Q: The target is a DUF7716 domain-containing protein from Flavobacterium: MPDFKNKTWVLSDFVPFVQAKKDRALTYDSNYYYSVYVPDHIDSLSAEMTVYIGDTSEIDDDDNEIYPPDVLEMNFWFGYSCDNFQDVIDLATKQNPNVSISQIVDCLNHYSQYDDFLDIN

The starting design is an 89-residue minibinder: NDDDDSRELRRRLRRRVEYEIEEVLREAEEGRGRGEVRELIIDLPAREAPKLKRQLKMLYSRPVYIRERVLDSDGDRVRVSISLLARPV

Modelled complex:
């Protein structure tokens, strides 16, 4: 199990970790897949916010969403798949290599509000 | 009951989206459809649309980009467009 998973992060610490691609294996490795879990009842992300980086959610045969036990205990819920999270951060960084963490958080909040981008410029 | 009917509706809609995802991926694998968006239109109860969207992103964001757009609503039901595009490797 990669040591970045199954624990909380301050968002402003995790974003640079993702920018450096440290959350990704060079080849296929399902242990590197994760979801970003956020506190329930938030309107938007902030750089100071605590998030939980954990195993991906599942949906069982009865349509129940299966979250990691730590997520349920903290009253967190699904925020992002790793694929979507990485795409937003990578695109923002590609557009401006000097992008601030605050600007990246704005991009993440925009994605949450307006859905996935299908047009990548 | 009503909760069971909602679960079955969501499961059925997910299967329908899964079929379209397989088509998008097959076309991309064959070297066709890079940049081609496949769209399907779904009519469902308004309260179910956010949950379906979350579930699709939880399960299927890995192979495809998914964009949901509400086309119209009468307060109880919505018609939504689901657009799918194969993700690069």
């Amino acid at each position: 199990m990669p040591d970045f998973k199954n624990k909380t992060w301050v968002l402003s610490d995790f974003v640079p970790f993702v920018q450096a691609k440290k959350d990704r294996a060079l080849t296929y490795d399902s242990n590197y897949y994760y979801s970003v879990y956020v506190p329930d009842h938030i309107d938007s992300l902030s750089a100071e916010m605590t998030v939980y980086i954990g195993d991906t959610s599942e949906i069982d045969d009865d349509d129940n969403e299966i979250y990691p036990p730590d997520v349920l205990e903290m009253n967190f819920w699904f925020g992002y798949s790793c694929d979507n999270f990485q795409d937003v951060i990578d695109l923002a960084t590609k557009q401006n290599p000097n992008v601030s963490i605050s600007q990246i958080v704005d991009c993440l909040n925009h994605y949450s509000q307006y859905d996935d981008f299908l047009d990548i410029n | 009951n009503d909760d069971d009917d909602s679960r079955e509706l969501r499961r059925r809609l997910r299967r329908r989206v899964e079929y379209e995802i397989e088509e998008v991926l097959r076309e991309a694998e064959e070297g066709r459809g890079r940049g081609e968006v496949r769209e399907l239109i779904i009519d469902l109860p308004a309260r179910e649309a956010p949950k379906l969207k979350r579930q699709l992103k939880m399960l299927y964001s890995r192979p495809v980009y998914i964009r949901e757009r509400v086309l119209d609503s009468d307060g109880d039901r919505v018609r939504v467009s689901i657009s799918l595009l194969a993700r690069p490797v």

How does it sit?

A: The structures are predictions, and every binding outcome is computed from them rather than measured. The binder's first helix points arginines at an acidic target stretch around D63. Its second helix lays M58 and L59 against a patch including target I59 and F78, while binder K53, R62 and R87 form salt bridges with target D115, D83 and D87, respectively.

Q: Can I order R14Q, K51N, M58E and R87Y together without expecting to lose binding?

A: No, predicted binding drops sharply, and no reliable pose emerges. The swaps remove charges that paired with target D63 and D87 and put an acid where methionine lay beside target E65. Any of these could hurt.

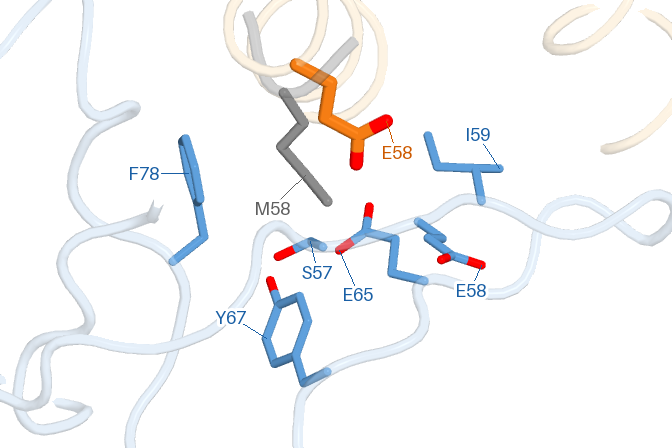
Binder M58E is overlaid on the earlier pose near target I59, E65 and F78, with the old side chain gray, the new orange and target residues blue. The close-ups each come from a single predicted structure, whose polar contacts are dashed; the text follows the consensus of the predictions, so the two can differ.

Q: Is the R7F, R11L, R14Y and I66A variant predicted to bind more tightly than the running best?

A: No, far more weakly, with its placement uncertain. The first helix loses arginines that met target D63 and the D61 backbone. Greasy replacements probably suit that acidic surface poorly, though no swap is isolated.

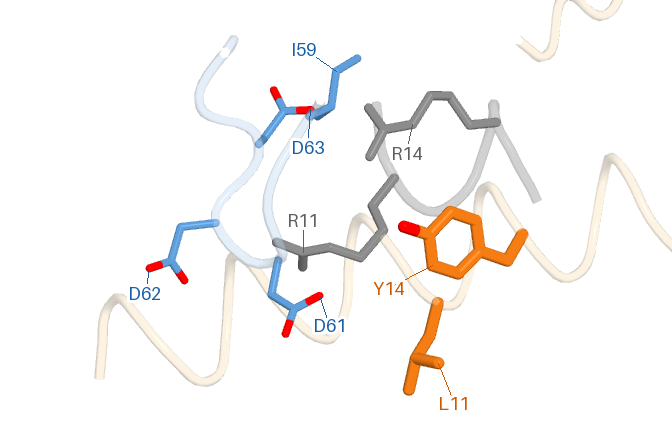
Binder R14Y and R11L are overlaid on the earlier pose near target D61, D62 and D63.

Q: Is the interaction likely to be reinforced by R7L alone?

A: No, it is likely badly undermined, leaving no dependable pose. Binder R7 rested against target D63 without a salt bridge, but its charge may still matter beside so many acids.

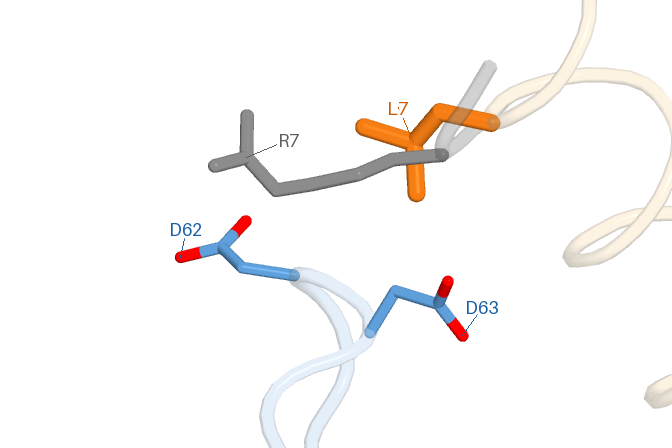
Binder R7L is shown with target D62 and D63.

Q: Does the K53Y variant retain less predicted affinity?

A: Yes, far less, and it finds no convincing fit. The lysine, on the binder's second helix, paired with target D115. A rigid, neutral ring presumably substitutes poorly for that flexible reach.

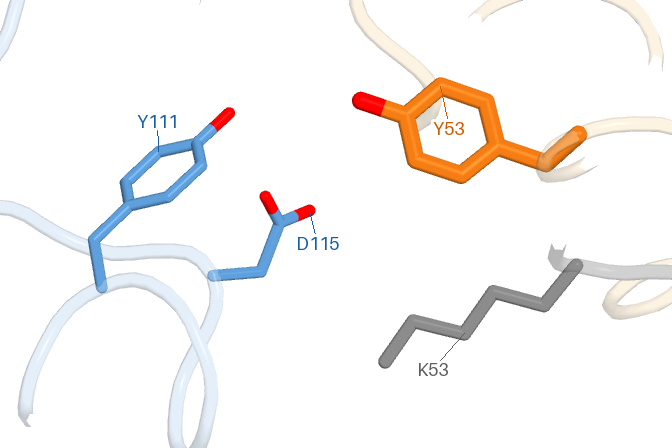
Binder K53Y is shown with target Y111 and D115.

Q: If R7K were the only difference, would modelled binding remain the same?

A: No, it would increase, making this the running best. Lysine rests on target D63 as arginine did and, unlike leucine, keeps the charge. The contacts don't explain its advantage over arginine.

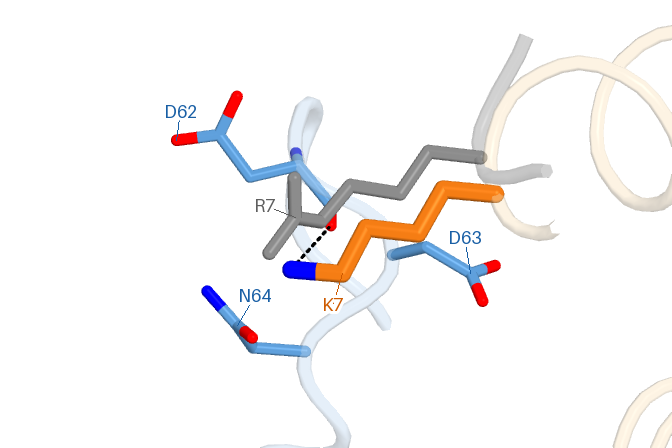
Binder R7K is shown with target D62, D63 and N64.

Q: Can I order M58I without expecting a loss?

A: No, computed binding falls steeply. Isoleucine keeps methionine's contacts with target S57, E65 and F78 and adds I59. However, binder K57 loses its bonds to target Y111 and D115, and binder Q55 its hydrogen bond to target E65. The branched side chain may shift how the helix sits.

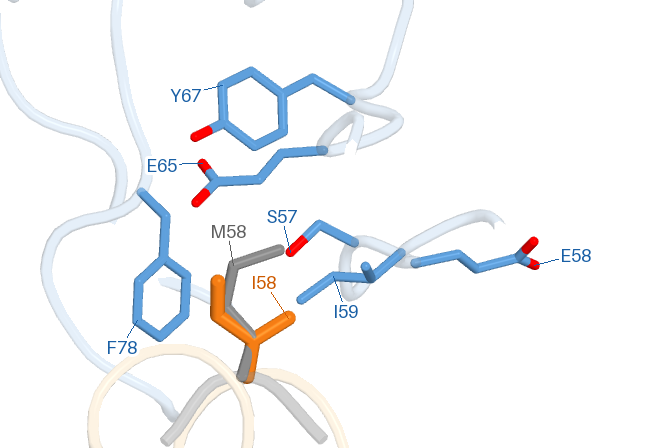
Binder M58I is shown with target S57, I59, E65 and F78.

Q: Is M58I with E68M predicted to bind more tightly than the running best?

A: Yes, and both swaps carry forward. Isoleucine covers the same patch as before, and binder K57 now lies against target F78. Position 68, on the binder's second strand, keeps its backbone hydrogen bond to target D115. E68M alone separates this variant from the previous one, so it makes the difference here, plausibly by removing an acid near an acidic loop.

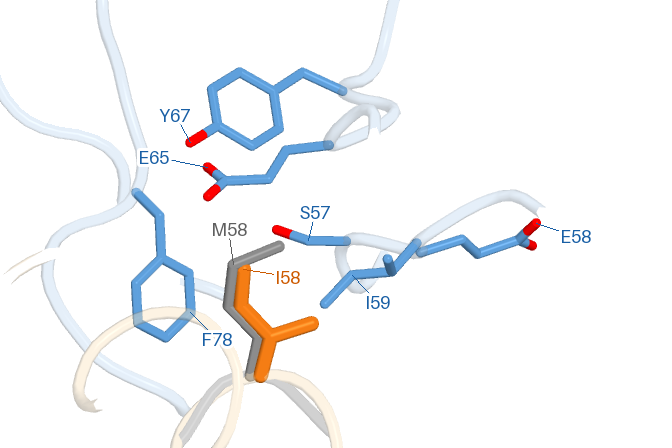
Binder M58I is shown in this variant with target I59, E65 and F78.

Q: Is the interaction likely to be reinforced by K53R?

A: Yes, likely reinforced, and it joins the running best. Arginine keeps the salt bridge to target D115 and adds hydrogen bonds to the backbone of target Y111 and S112. Its broad, forked tip probably lets it serve these partners together.

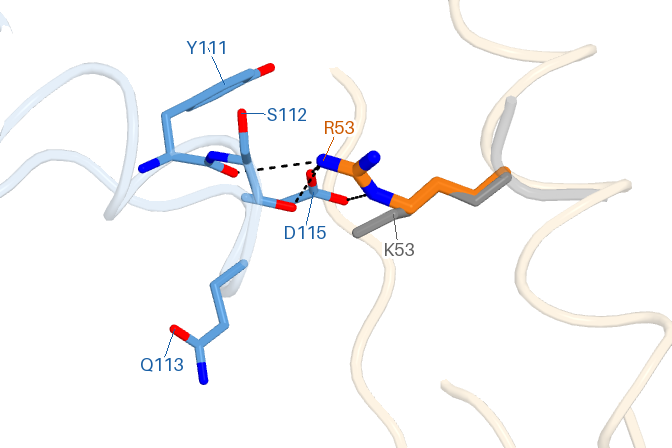
Binder K53R is shown with target Y111, S112 and D115.

Q: Does R62L retain less predicted affinity?

A: Yes, much less. In the loop after the binder's second helix, arginine lay against target Y33 and paired with D83. Leucine only grazes D83, and binder S61 loses its hydrogen bond to target N84. Both length and charge seem useful here.

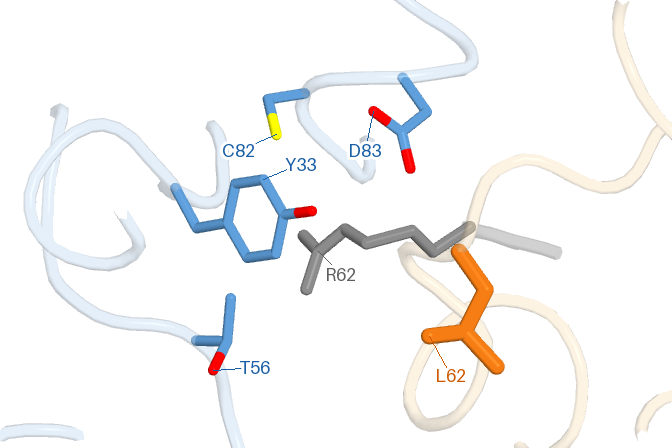
Binder R62L is shown with target Y33 and D83.

Q: With R14I, R53Q, L59A and R67K together, would modelled binding remain the same?

A: Yes, roughly, so the running best stays. Binder I14 gives up the salt bridge to target D63, but binder R11 forms one. Binder Q53 still hydrogen-bonds to target D115, binder A59 scarcely reaches target I59, and binder K67 keeps a bridge to target D116. New contacts may offset the losses.

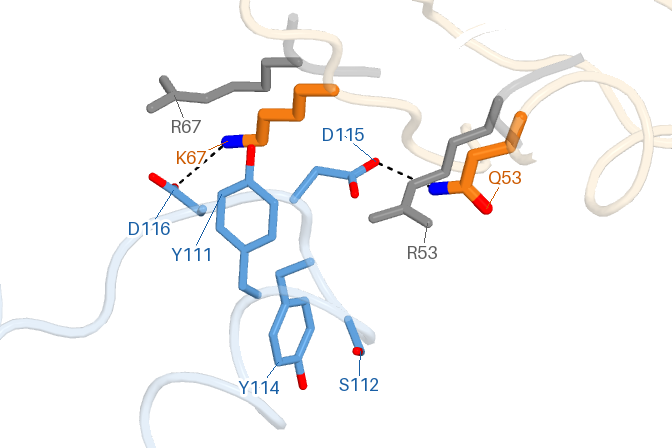
Binder R67K and R53Q are shown with target Y111, S112, D115 and D116.

Q: Can I order P50K with R67K without expecting a loss?

A: No, binding likely drops. Binder position 50, on the second helix, has no lasting target contact either way. Binder K67 still pairs with target D116 but lacks arginine's hydrogen bond to the D115 backbone, and binder S61 lets go of target N84. Neither swap can be singled out.

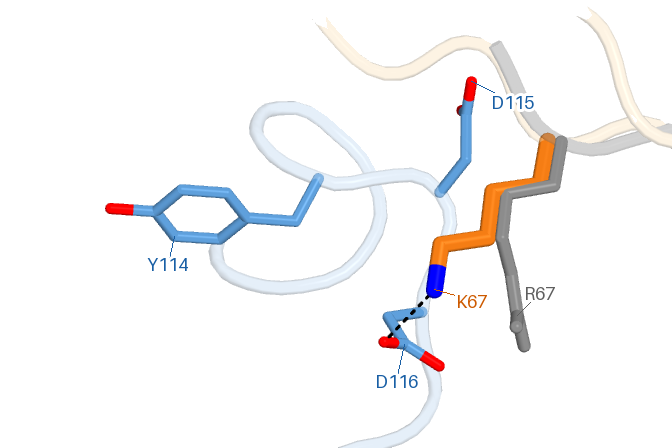
Binder R67K is shown with target Y114, D115 and D116.

Q: Is R14E with R87M predicted to bind more tightly?

A: No, far more weakly, with no trustworthy pose. Salt bridges to target D63 and D87 lose their arginines. Since isoleucine was tolerated at binder position 14 in one combination, repulsion from the glutamate or loss of R87 is a likelier cause than merely losing R14.

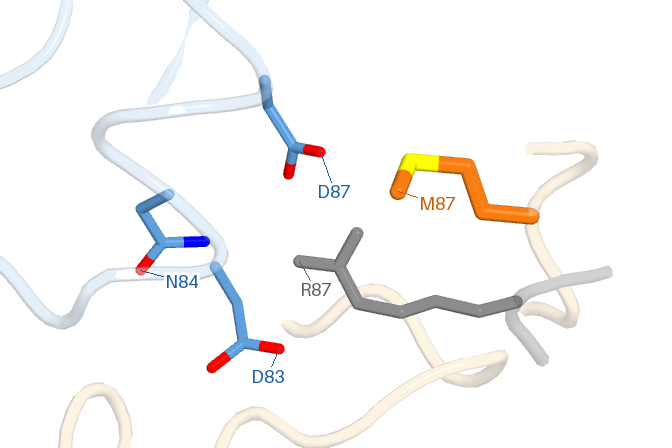
Binder R87M is overlaid on the earlier pose near target D83, N84 and D87.

Q: Is the interaction likely to be reinforced by L13A, L40V, R67K and V89Q?

A: Yes, likely reinforced, and all carry forward. Only position 67 steadily touches the target, keeping its bridge to D116. Elsewhere, binder R11, Q55 and Y65 settle against target D63, E65 and F117, respectively. R67K has now accompanied level, worse and better results, so it can't take the credit. The other swaps may act indirectly.

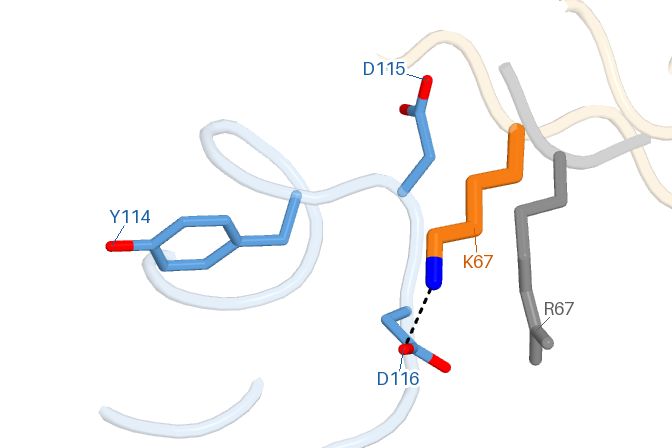
Binder R67K is shown in this variant with target D115 and D116.

Q: Does R87N retain less predicted affinity?

A: Yes, it retains less. Near the binder's C-terminus, arginine paired with target D83 and D87. Short, neutral asparagine just brushes D87, and a new hydrogen bond from binder Y65 to that acid apparently cannot compensate.

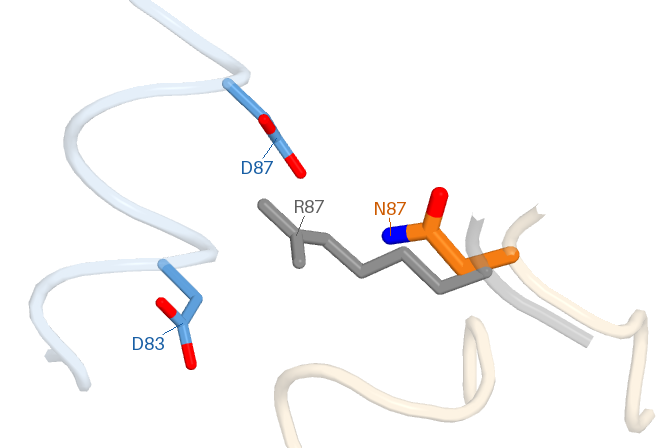
Binder R87N is shown with target D83 and D87.

Q: If S61N were the only difference, would modelled binding remain the same?

A: No, it would decrease greatly. This binder loop serine hydrogen-bonded to target S81 and N84. Asparagine lies against target Y33 instead, and binder R54 comes off target F78. The site probably has room only for a small polar group.

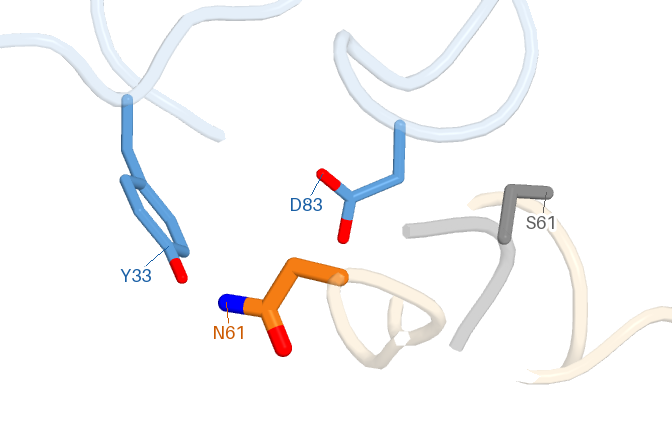
Binder S61N is shown near target Y33 and D83, with the old binder overlaid on the new pose.

Q: Can I order M68F without expecting a loss?

A: Yes, binding should hold about steady, though the running best keeps methionine. The hydrogen bond to target D115 comes from the binder's backbone, which may be why either neutral side chain serves.

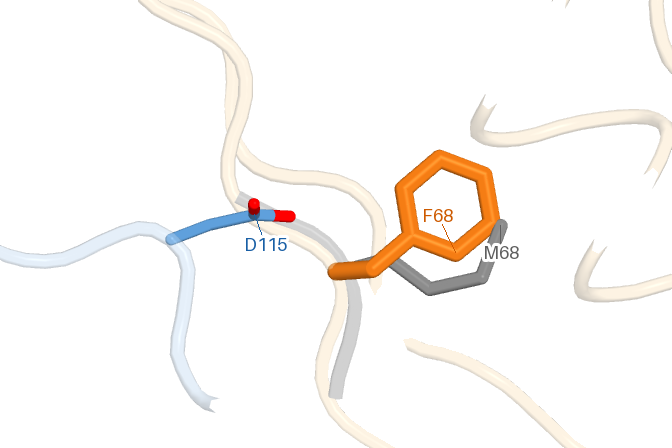
Binder M68F is shown with target D115.

Q: Is Y65R with K67A predicted to bind more tightly?

A: No, more weakly. On the binder's second strand, R65 trades contact with target F117 for a salt bridge to D87, while A67 loses the bridge to target D116. Binder R87 also leaves target D83. The new pairing seemingly doesn't repay these losses.

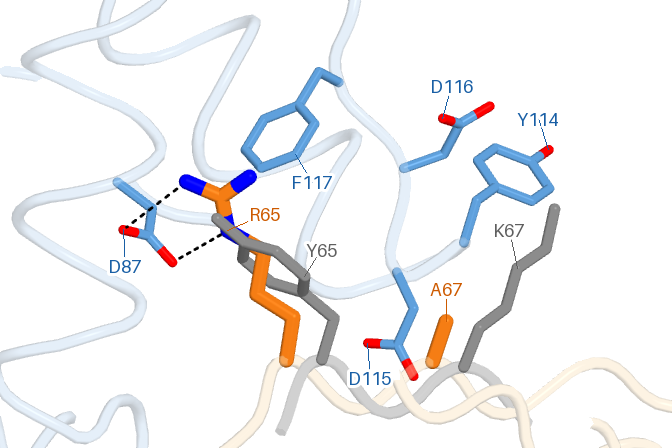
Binder K67A and Y65R are shown with target D87, D115, D116 and F117.

Q: Which design comes out best overall?

A: The one carrying R7K, L13A, L40V, R53 in place of lysine, M58I, R67K, E68M and V89Q. It has a confidently modelled interface and is predicted to bind far better than the start: NDDDDSKELRRRARRRVEYEIEEVLREAEEGRGRGEVREVIIDLPAREAPKLRRQLKILYSRPVYIKMRVLDSDGDRVRVSISLLARPQ

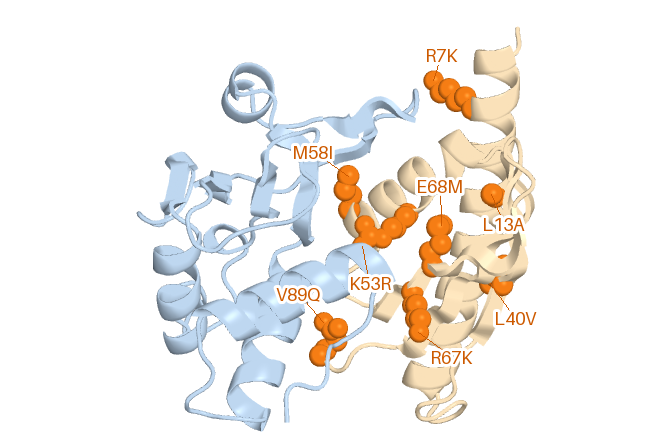
The final complex shows the target in pale blue, the binder in pale orange and side chains changed from the start as orange spheres.

Q: What does this target want from a binder?

A: The predictions favor long, positive side chains around a small hydrophobic center. On the binder, that means K7, backed by R10, R11 and R14, facing the target's D63 stretch; R53, K57 and K67 at target D115 and D116; R54 at target E65; and R62 and R87 at target D83 and D87. Binder I58 and L59 cover the patch around target I59 and F78, though isoleucine is favored only alongside a neutral residue at 68. Binder position 61 suits a small serine that reaches target S81 and N84.

The predictions argue against leucine at binder positions 7 or 62, tyrosine at 53, and asparagine at 61 or 87. Acids facing this acidic surface also look unfavorable, although that evidence comes from combined swaps.